# Fitting a helical minibinder to a GntR-type helix-turn-helix domain

How do you cover a surface where arginines, exposed backbone groups and hydrophobic side chains sit close together? Burying the nonpolar parts is usually favorable, but polar groups that lose their water need new partners. That is the problem posed by this target, an HTH gntR-type domain-containing protein from Micromonosporaceae.

Target sequence: MLDHQSGVPAWRQVADHLRGRIAAGDWPAGALISPTLRLMDEYGVGAATVRRAVRALQADGLVDYQHGIGIRVREPGTLRQVPVPRGCRTRARMPTAEERAEFGLADGVPVLVVMAGDLVKGVYPSDQVELVSR

Starting minibinder, 94 residues: MRITVDEMFAVLKRVYERNKERYFEELRKKNPDPEAIEQLREDARPFREEMARQQEEEIARYDLTPEQLEDFEYLKDDIYAFMLEEFKERRRRR

Structure prediction before any mutation:
Amino acid sequence: MLDHQSGVPAWRQVADHLRGRIAAGDWPAGALISPTLRLMDEYGVGAATVRRAVRALQADGLVDYQHGIGIRVREPGTLRQVPVPRGCRTRARMPTAEERAEFGLADGVPVLVVMAGDLVKGVYPSDQVELVSR
Amino acid sequence: MRITVDEMFAVLKRVYERNKERYFEELRKKNPDPEAIEQLREDARPFREEMARQQEEEIARYDLTPEQLEDFEYLKDDIYAFMLEEFKERRRRR
Repeated sequence: MLDHQSGVPAWRQVADHLRGRIAAGDWPAGALISPTLRLMDEYGVGAATVRRAVRALQADGLVDYQHGIGIRVREPGTLRQVPVPRGCRTRARMPTAEERAEFGLADGVPVLVVMAGDLVKGVYPSDQVELVSR
Repeated sequence: MRITVDEMFAVLKRVYERNKERYFEELRKKNPDPEAIEQLREDARPFREEMARQQEEEIARYDLTPEQLEDFEYLKDDIYAFMLEEFKERRRRR
């Protein structure tokens, strides 16, 4: 049940509750979580709130979006899949000090850089992500 | 023209609601085993594709940000997953 008087945004409360359900085994590793419409009904929130909560779980590495299928609880030891748009180049380089701290990278672990021409589209930790062709 | 995520979802859901009775009737004629989820998805593929085309047509007049484009793809898949769950629930009630 959401607490609208707490000062904590609804999406964060939903995200925290979903984290608890994953930890409790309501959805085991590899399972699909409930669709957005079900979660909207369960929590009494709109699609934007659910979507933002799920994005937070994705950012935490707890779930992955599997295109055409749904949101799946991450299997331990699997890499987060990041799609690379057609026409983009990818390269590896050593991280800056800021990137190393941000991603928690060990020494010697490079970042993966996705580029459209000379424009950087994204920078990803190589030990946490695999790039997937589109 | 701009749109919110909640408005986008309402559009996607309206397309689903408009079509679902026809989709369920046609899917029932194929008599899929609702417990064989991969077979169910394959049997429902033409309906997923038609629904997606209608949803894309309805949303085409809006200017989506890159983040909203990701939300749109995600929510289309989400509505489809919900459709399959509703189909299975209806089969159990019979």

All structures and effects described here are predictions from a model, and none has been checked by experiment. Each trial makes one or more swaps in the current lead, meaning the best design so far, and is judged against it.

## The middle of helix 3

Trial 1 makes the swap D78Y, which is predicted to weaken binding greatly. The binder's aspartate lies against target P35 and T36, hydrogen bonding to the side chain and backbone of T36. Tyrosine gives up those bonds and reaches toward target L37, M40 and A47. The binder shifts, and its D6 loses its backbone partners on the target. The site probably suits a short hydrogen bond acceptor better than a bulky ring.

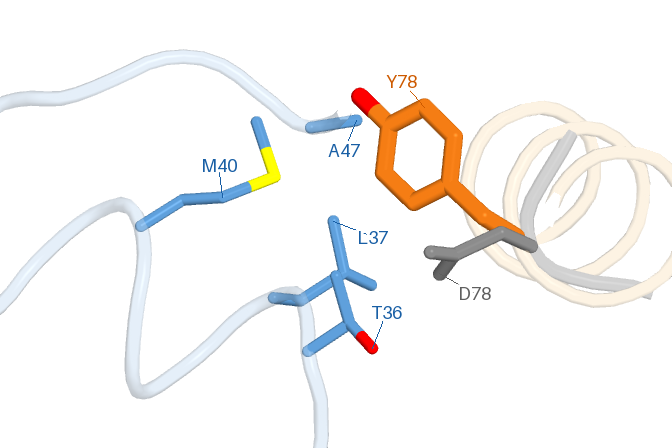
D78Y, with the old binder laid onto the new pose, the old side chain gray, the new one orange, and target T36, L37, M40 and A47 blue. Only one of the repeated predictions is pictured each time, with dashes for its possible hydrogen bonds; the description keeps to bonds found in a majority of the models.

Trial 2 combines E67D/D71W/D78M, and computed binding goes down sharply. In the current lead, binder E67 pairs with target R55, D71 with target R51 and R55, and D78 bonds to target T36. The variant cannot be placed reliably, so its contacts are unknown. Removing two carboxylates and shortening another plausibly strips away polar anchoring, but no single swap can be blamed.

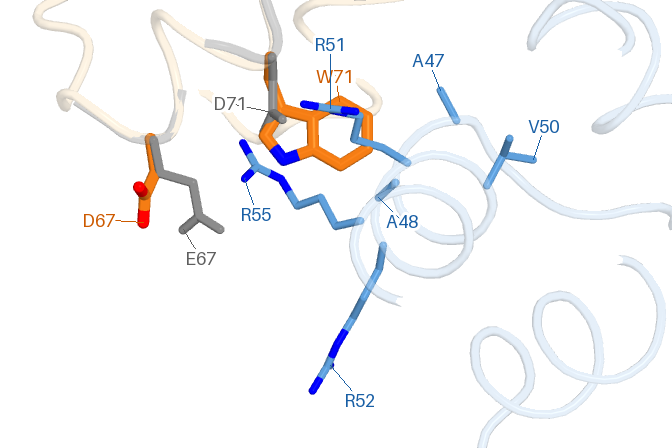
D71W and E67D, with the variant laid onto the earlier pose near target A48, R51, R52 and R55.

Trial 3 tries F82H, and the predicted effect is positive. Phenylalanine rests against target P35, L37 and R38, whereas histidine keeps only P35 and L37. Elsewhere, binder D6 settles against target A48 and D71 packs less closely on target R51. A somewhat smaller side chain may fit more comfortably here. F82H is carried forward.

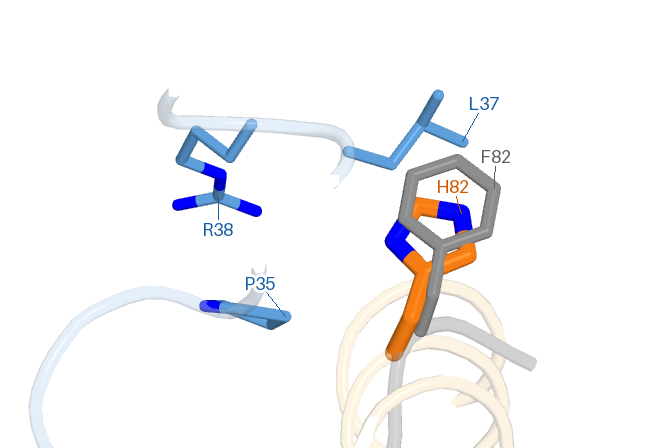
F82H beside target P35, L37 and R38.

## The flanks of helix 3, near target R55 and R38

In trial 4, the E70I variant is predicted to bind much more weakly. Glutamate forms a salt bridge with target R55, while isoleucine only grazes target R51. Binder D6 also loses its packing against target A48. The missing charge pair may contribute, as may placing a poorly buried, beta-branched side chain in a helix.

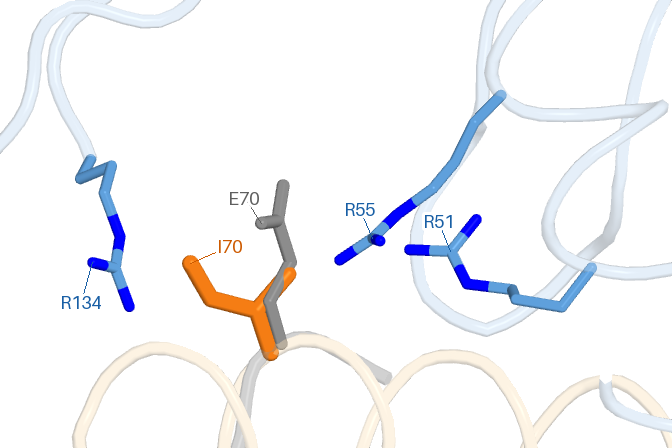
E70I with target R51, R55 and R134.

Trial 5 introduces P32G/A81S/H82F, which is predicted to weaken binding. Binder position 32 is in a loop with no lasting target contact before or after. Serine 81 adds a hydrogen bond to the backbone of target I69, and phenylalanine 82 regains target R38. The result agrees with undoing trial 3, although the serine or a more flexible loop could also contribute.

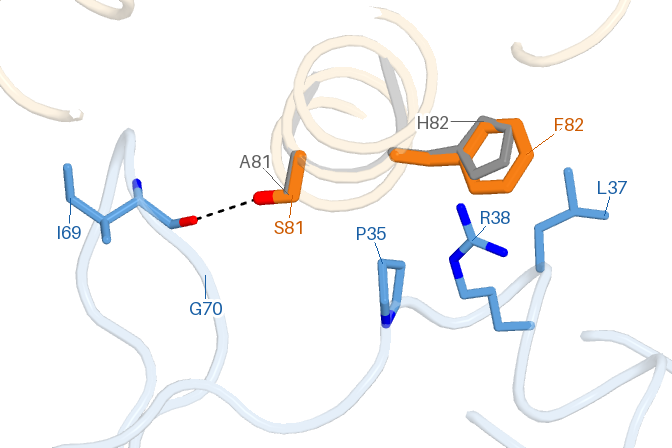
H82F and A81S near target P35, L37, R38 and I69, with the old binder laid onto the new pose.

With E85L in trial 6, computed binding goes up. In the current lead, this glutamate touches target P35 and forms a salt bridge with target R38. Leucine trades the charge pair for packing against both residues. A proline ring and an arginine's aliphatic stem offer nonpolar surface, which leucine probably covers at a lower cost in shed water. E85L joins the current lead.

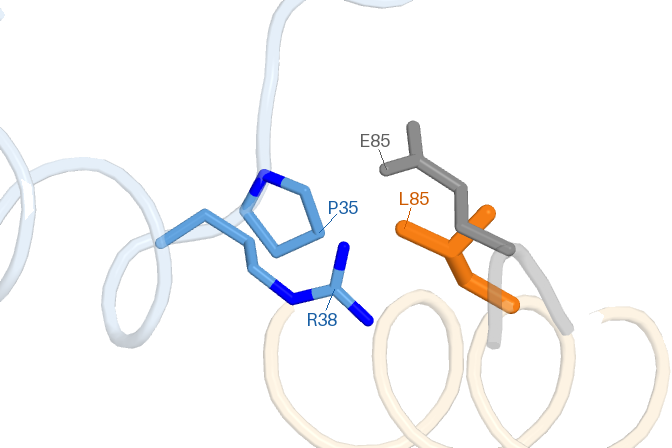
E85L next to target P35 and R38.

## Helix 1 and the early turns of helix 3

Trial 7 makes D6I, and the predicted effect is strongly negative. This helix 1 aspartate hydrogen bonds to the backbone of target A47 and A48, at the start of a target helix. Such sites expose amide NH groups that suit a carboxylate. Isoleucine still touches A48 but cannot accept those bonds, which likely explains the loss.

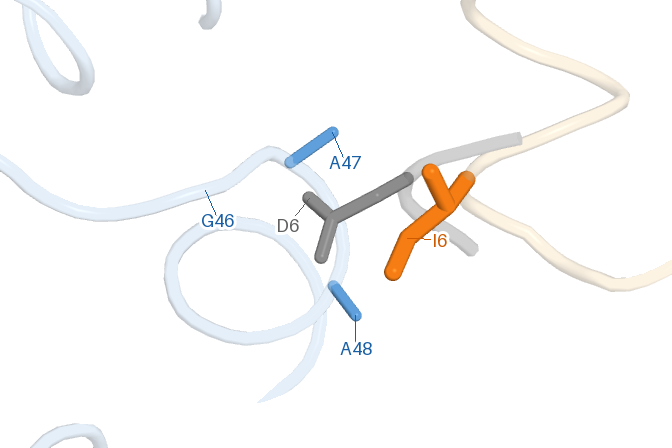
D6I facing target G46, A47 and A48.

Trial 8 tests E70D, and computed binding stays about level. The shorter acid loses the salt bridge to target R55 and only brushes R51 and R55. That bridge therefore seems dispensable, and its loss alone is unlikely to explain the isoleucine result. The current lead keeps E70.

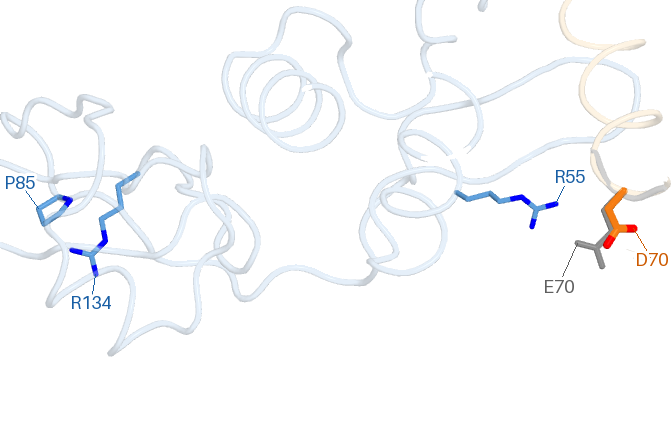
E70D with target R55, P85 and R134.

Trial 9 brings together F9Y/E67K/E73L, a combination predicted to weaken binding severely. Tyrosine 9 keeps target M40 and A47 but lets go of T36 and L37. Lysine 67 puts a positive charge near target R55, where glutamate had packing and a backbone hydrogen bond. Position 73 keeps its backbone bond to target Y65. Charge repulsion is a reasonable suspect, but this trial does not isolate it.

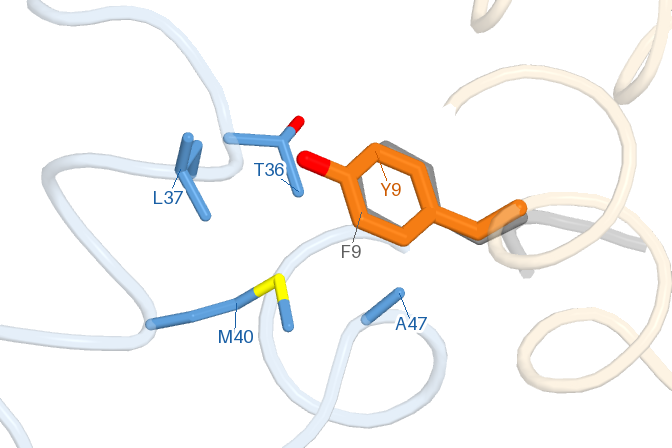
F9Y among target T36, L37, M40 and A47.

Trial 10 makes E73Y alone, and computed binding goes down. Both residues hydrogen bond to target Y65 through their own backbone, an interaction that needs no particular side chain. The contacts do not explain the decline.

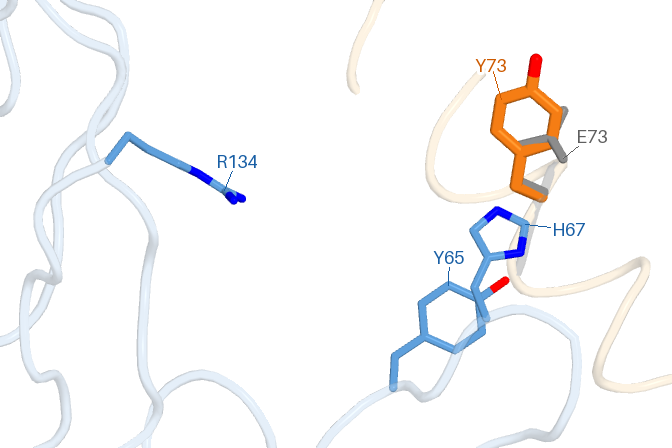
E73Y near target Y65, H67 and R134.

## Along the contact face of helix 3

In trial 11, H82L is predicted to strengthen binding. In the current lead, histidine contacts target P35, L37 and R38, and leucine covers the same residues. Farther away, binder E67 loses its backbone bond to target R55, and D71 its packing on target R51. Since histidine outperforms phenylalanine, hydrophobicity alone cannot be the reason. Leucine may offer both modest size and a nonpolar surface, and it is carried forward.

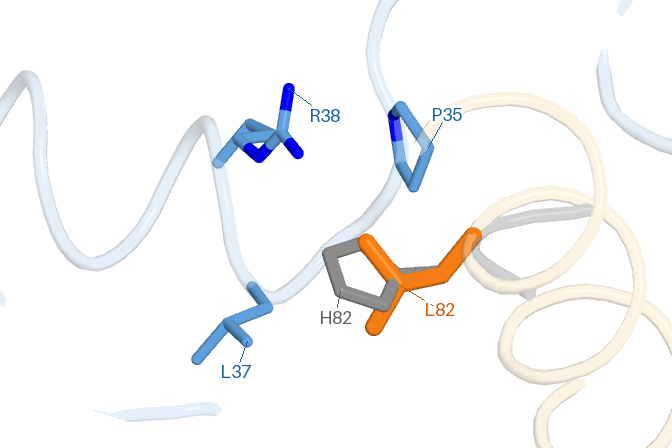
H82L against target P35, L37 and R38.

Trial 12 repeats E70D on this updated lead, and the predicted effect is neutral. Again the salt bridge gives way to glancing contact with target R51 and R55. The swap is not kept.

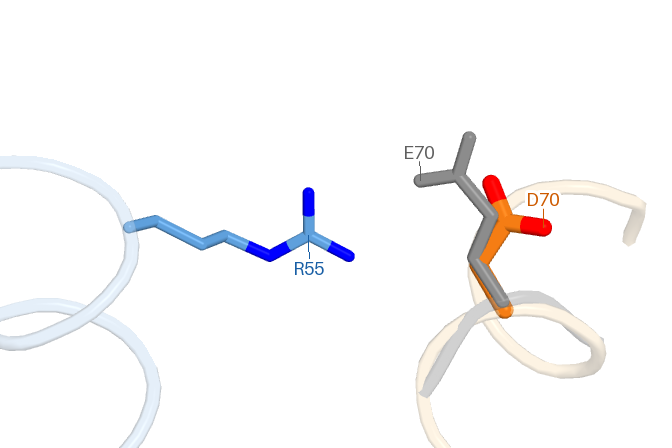
E70D beside target R55.

Trial 13 tries E70Y, which leaves computed binding essentially unchanged. Tyrosine gives up target R55 and leans on target Y65, while binder E67 picks up a salt bridge to R55. These new contacts may offset the lost one. Position 70 evidently need not be acidic, so isoleucine's trouble may lie in its shape or in the earlier design that carries it. E70 stays.

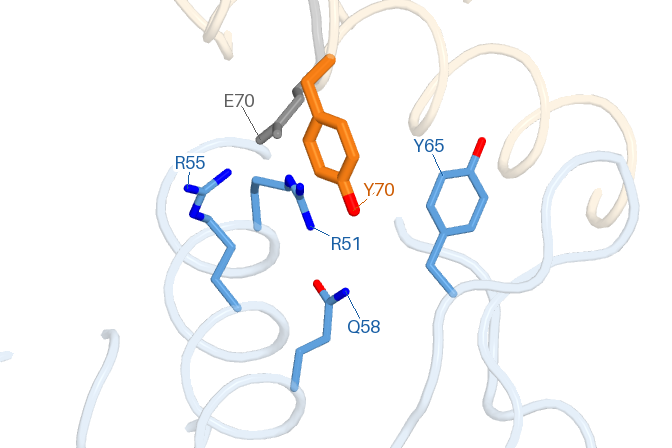
E70Y with target R51, R55, Q58 and Y65.

In trial 14, the E67W variant is predicted to bind about as tightly as the current lead. Glutamate makes only marginal contact with target R55 in this design, and so does tryptophan. The large ring apparently finds nothing useful to cover, and E67 is retained.

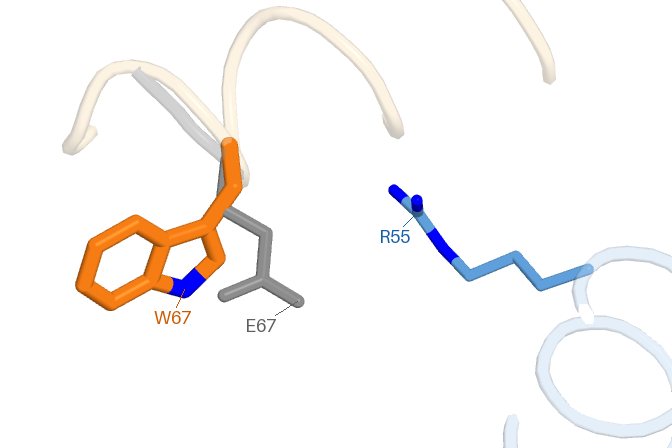
E67W alongside target R55.

## The surfaces around target Y65 and P35

Trial 15 makes Y74M, and computed binding drops steeply. The binder's tyrosine nestles among target R51, V54, Y65 and I71. Methionine keeps R51 and Y65 but misses V54 and I71. Binder F9 and R41 also lose contact with target T36 and I69, respectively, though E67 and L75 gain contacts. The broad, rigid ring probably fills this hollow better than a flexible chain.

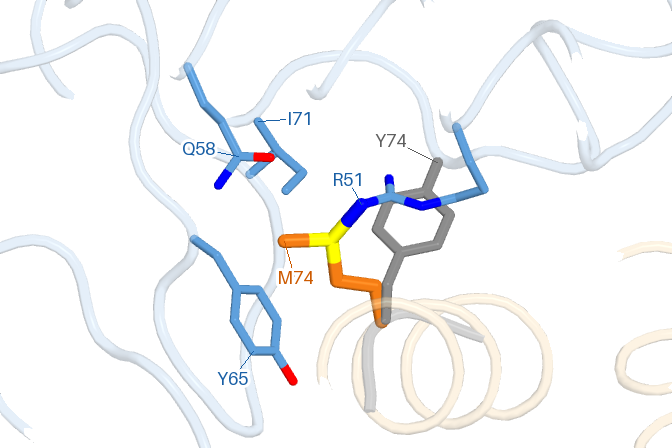
Y74M among target R51, Q58, Y65 and I71, with the old binder laid onto the new pose.

Trial 16 combines F9Y/L75F/A81W, and the variant is predicted to bind more tightly. Tyrosine 9 holds on to target T36, M40 and A47, and replaces packing on L37 with a hydrogen bond to its backbone. Leucine 75 hardly reaches target T36, whereas phenylalanine lies against target R51, a common pairing of aromatic ring and arginine. Alanine 81 only skims target P35 and I69, while tryptophan covers target L32 and P35 and bonds to the backbone of I33.

All three swaps are carried forward, and the credit belongs to the set. F9Y also appears in trial 9 with different contacts, so its own contribution remains unknown.

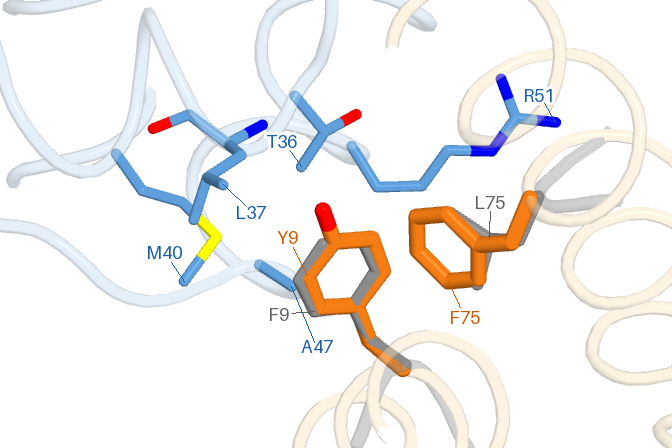
F9Y and L75F with target T36, L37, M40, A47 and R51.

Trial 17 tests Y74D, and the predicted effect is negative. Aspartate forms salt bridges with target R51 and R134 and still touches Y65, but loses V54 and I71. Binder E73 also loses its backbone bond to target Y65. As with methionine, leaving the hydrophobic residues uncovered seems costly, and the new charge pairs may repay only part of that cost. Y74 stays.

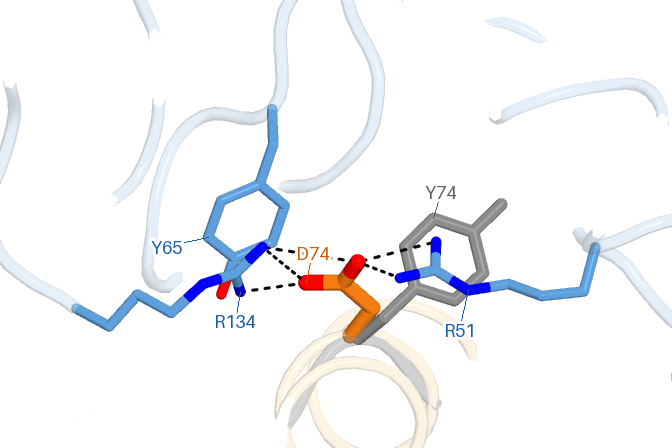
Y74D near target R51, Y65 and R134, with the old binder laid onto the new pose.

## The whole interface

The best design is the one from trial 16. It differs from the start by F9Y/L75F/A81W/F82L/E85L, has a confidently modelled interface, and is predicted to bind far more tightly than the starting binder.

Final sequence: MRITVDEMYAVLKRVYERNKERYFEELRKKNPDPEAIEQLREDARPFREEMARQQEEEIARYDLTPEQLEDFEYFKDDIYWLMLLEFKERRRRR

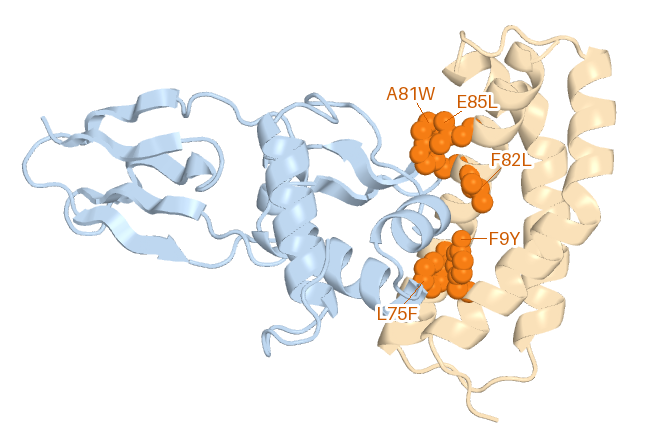
The final complex, with the target pale blue, the binder pale orange and the side chains that differ from the start as orange spheres.

The predictions favor short acids where the target exposes its backbone: binder D6 at target A47 and A48, and binder D78 at target T36. Binder D71, paired with target R51 and R55, and D77, bonded to target Y65 and G68, extend this polar network, though neither is tested alone.

Around those anchors, the predictions favor well-fitted nonpolar side chains. That means an aromatic ring at binder position 74 reaching target V54 and I71, and leucines at 82 and 85 around target P35. Binder Y9, F75 and W81 are favored as a group that adds packing and hydrogen bonds to the target's backbone.

Binder positions 67 and 70 are more tolerant, but the predictions argue against isoleucine at 70, tyrosine at 73 and, less certainly, a positive charge beside target R55. Above all, they disfavor replacing the backbone-binding aspartates with bulky or hydrophobic residues, or giving up the ring at 74.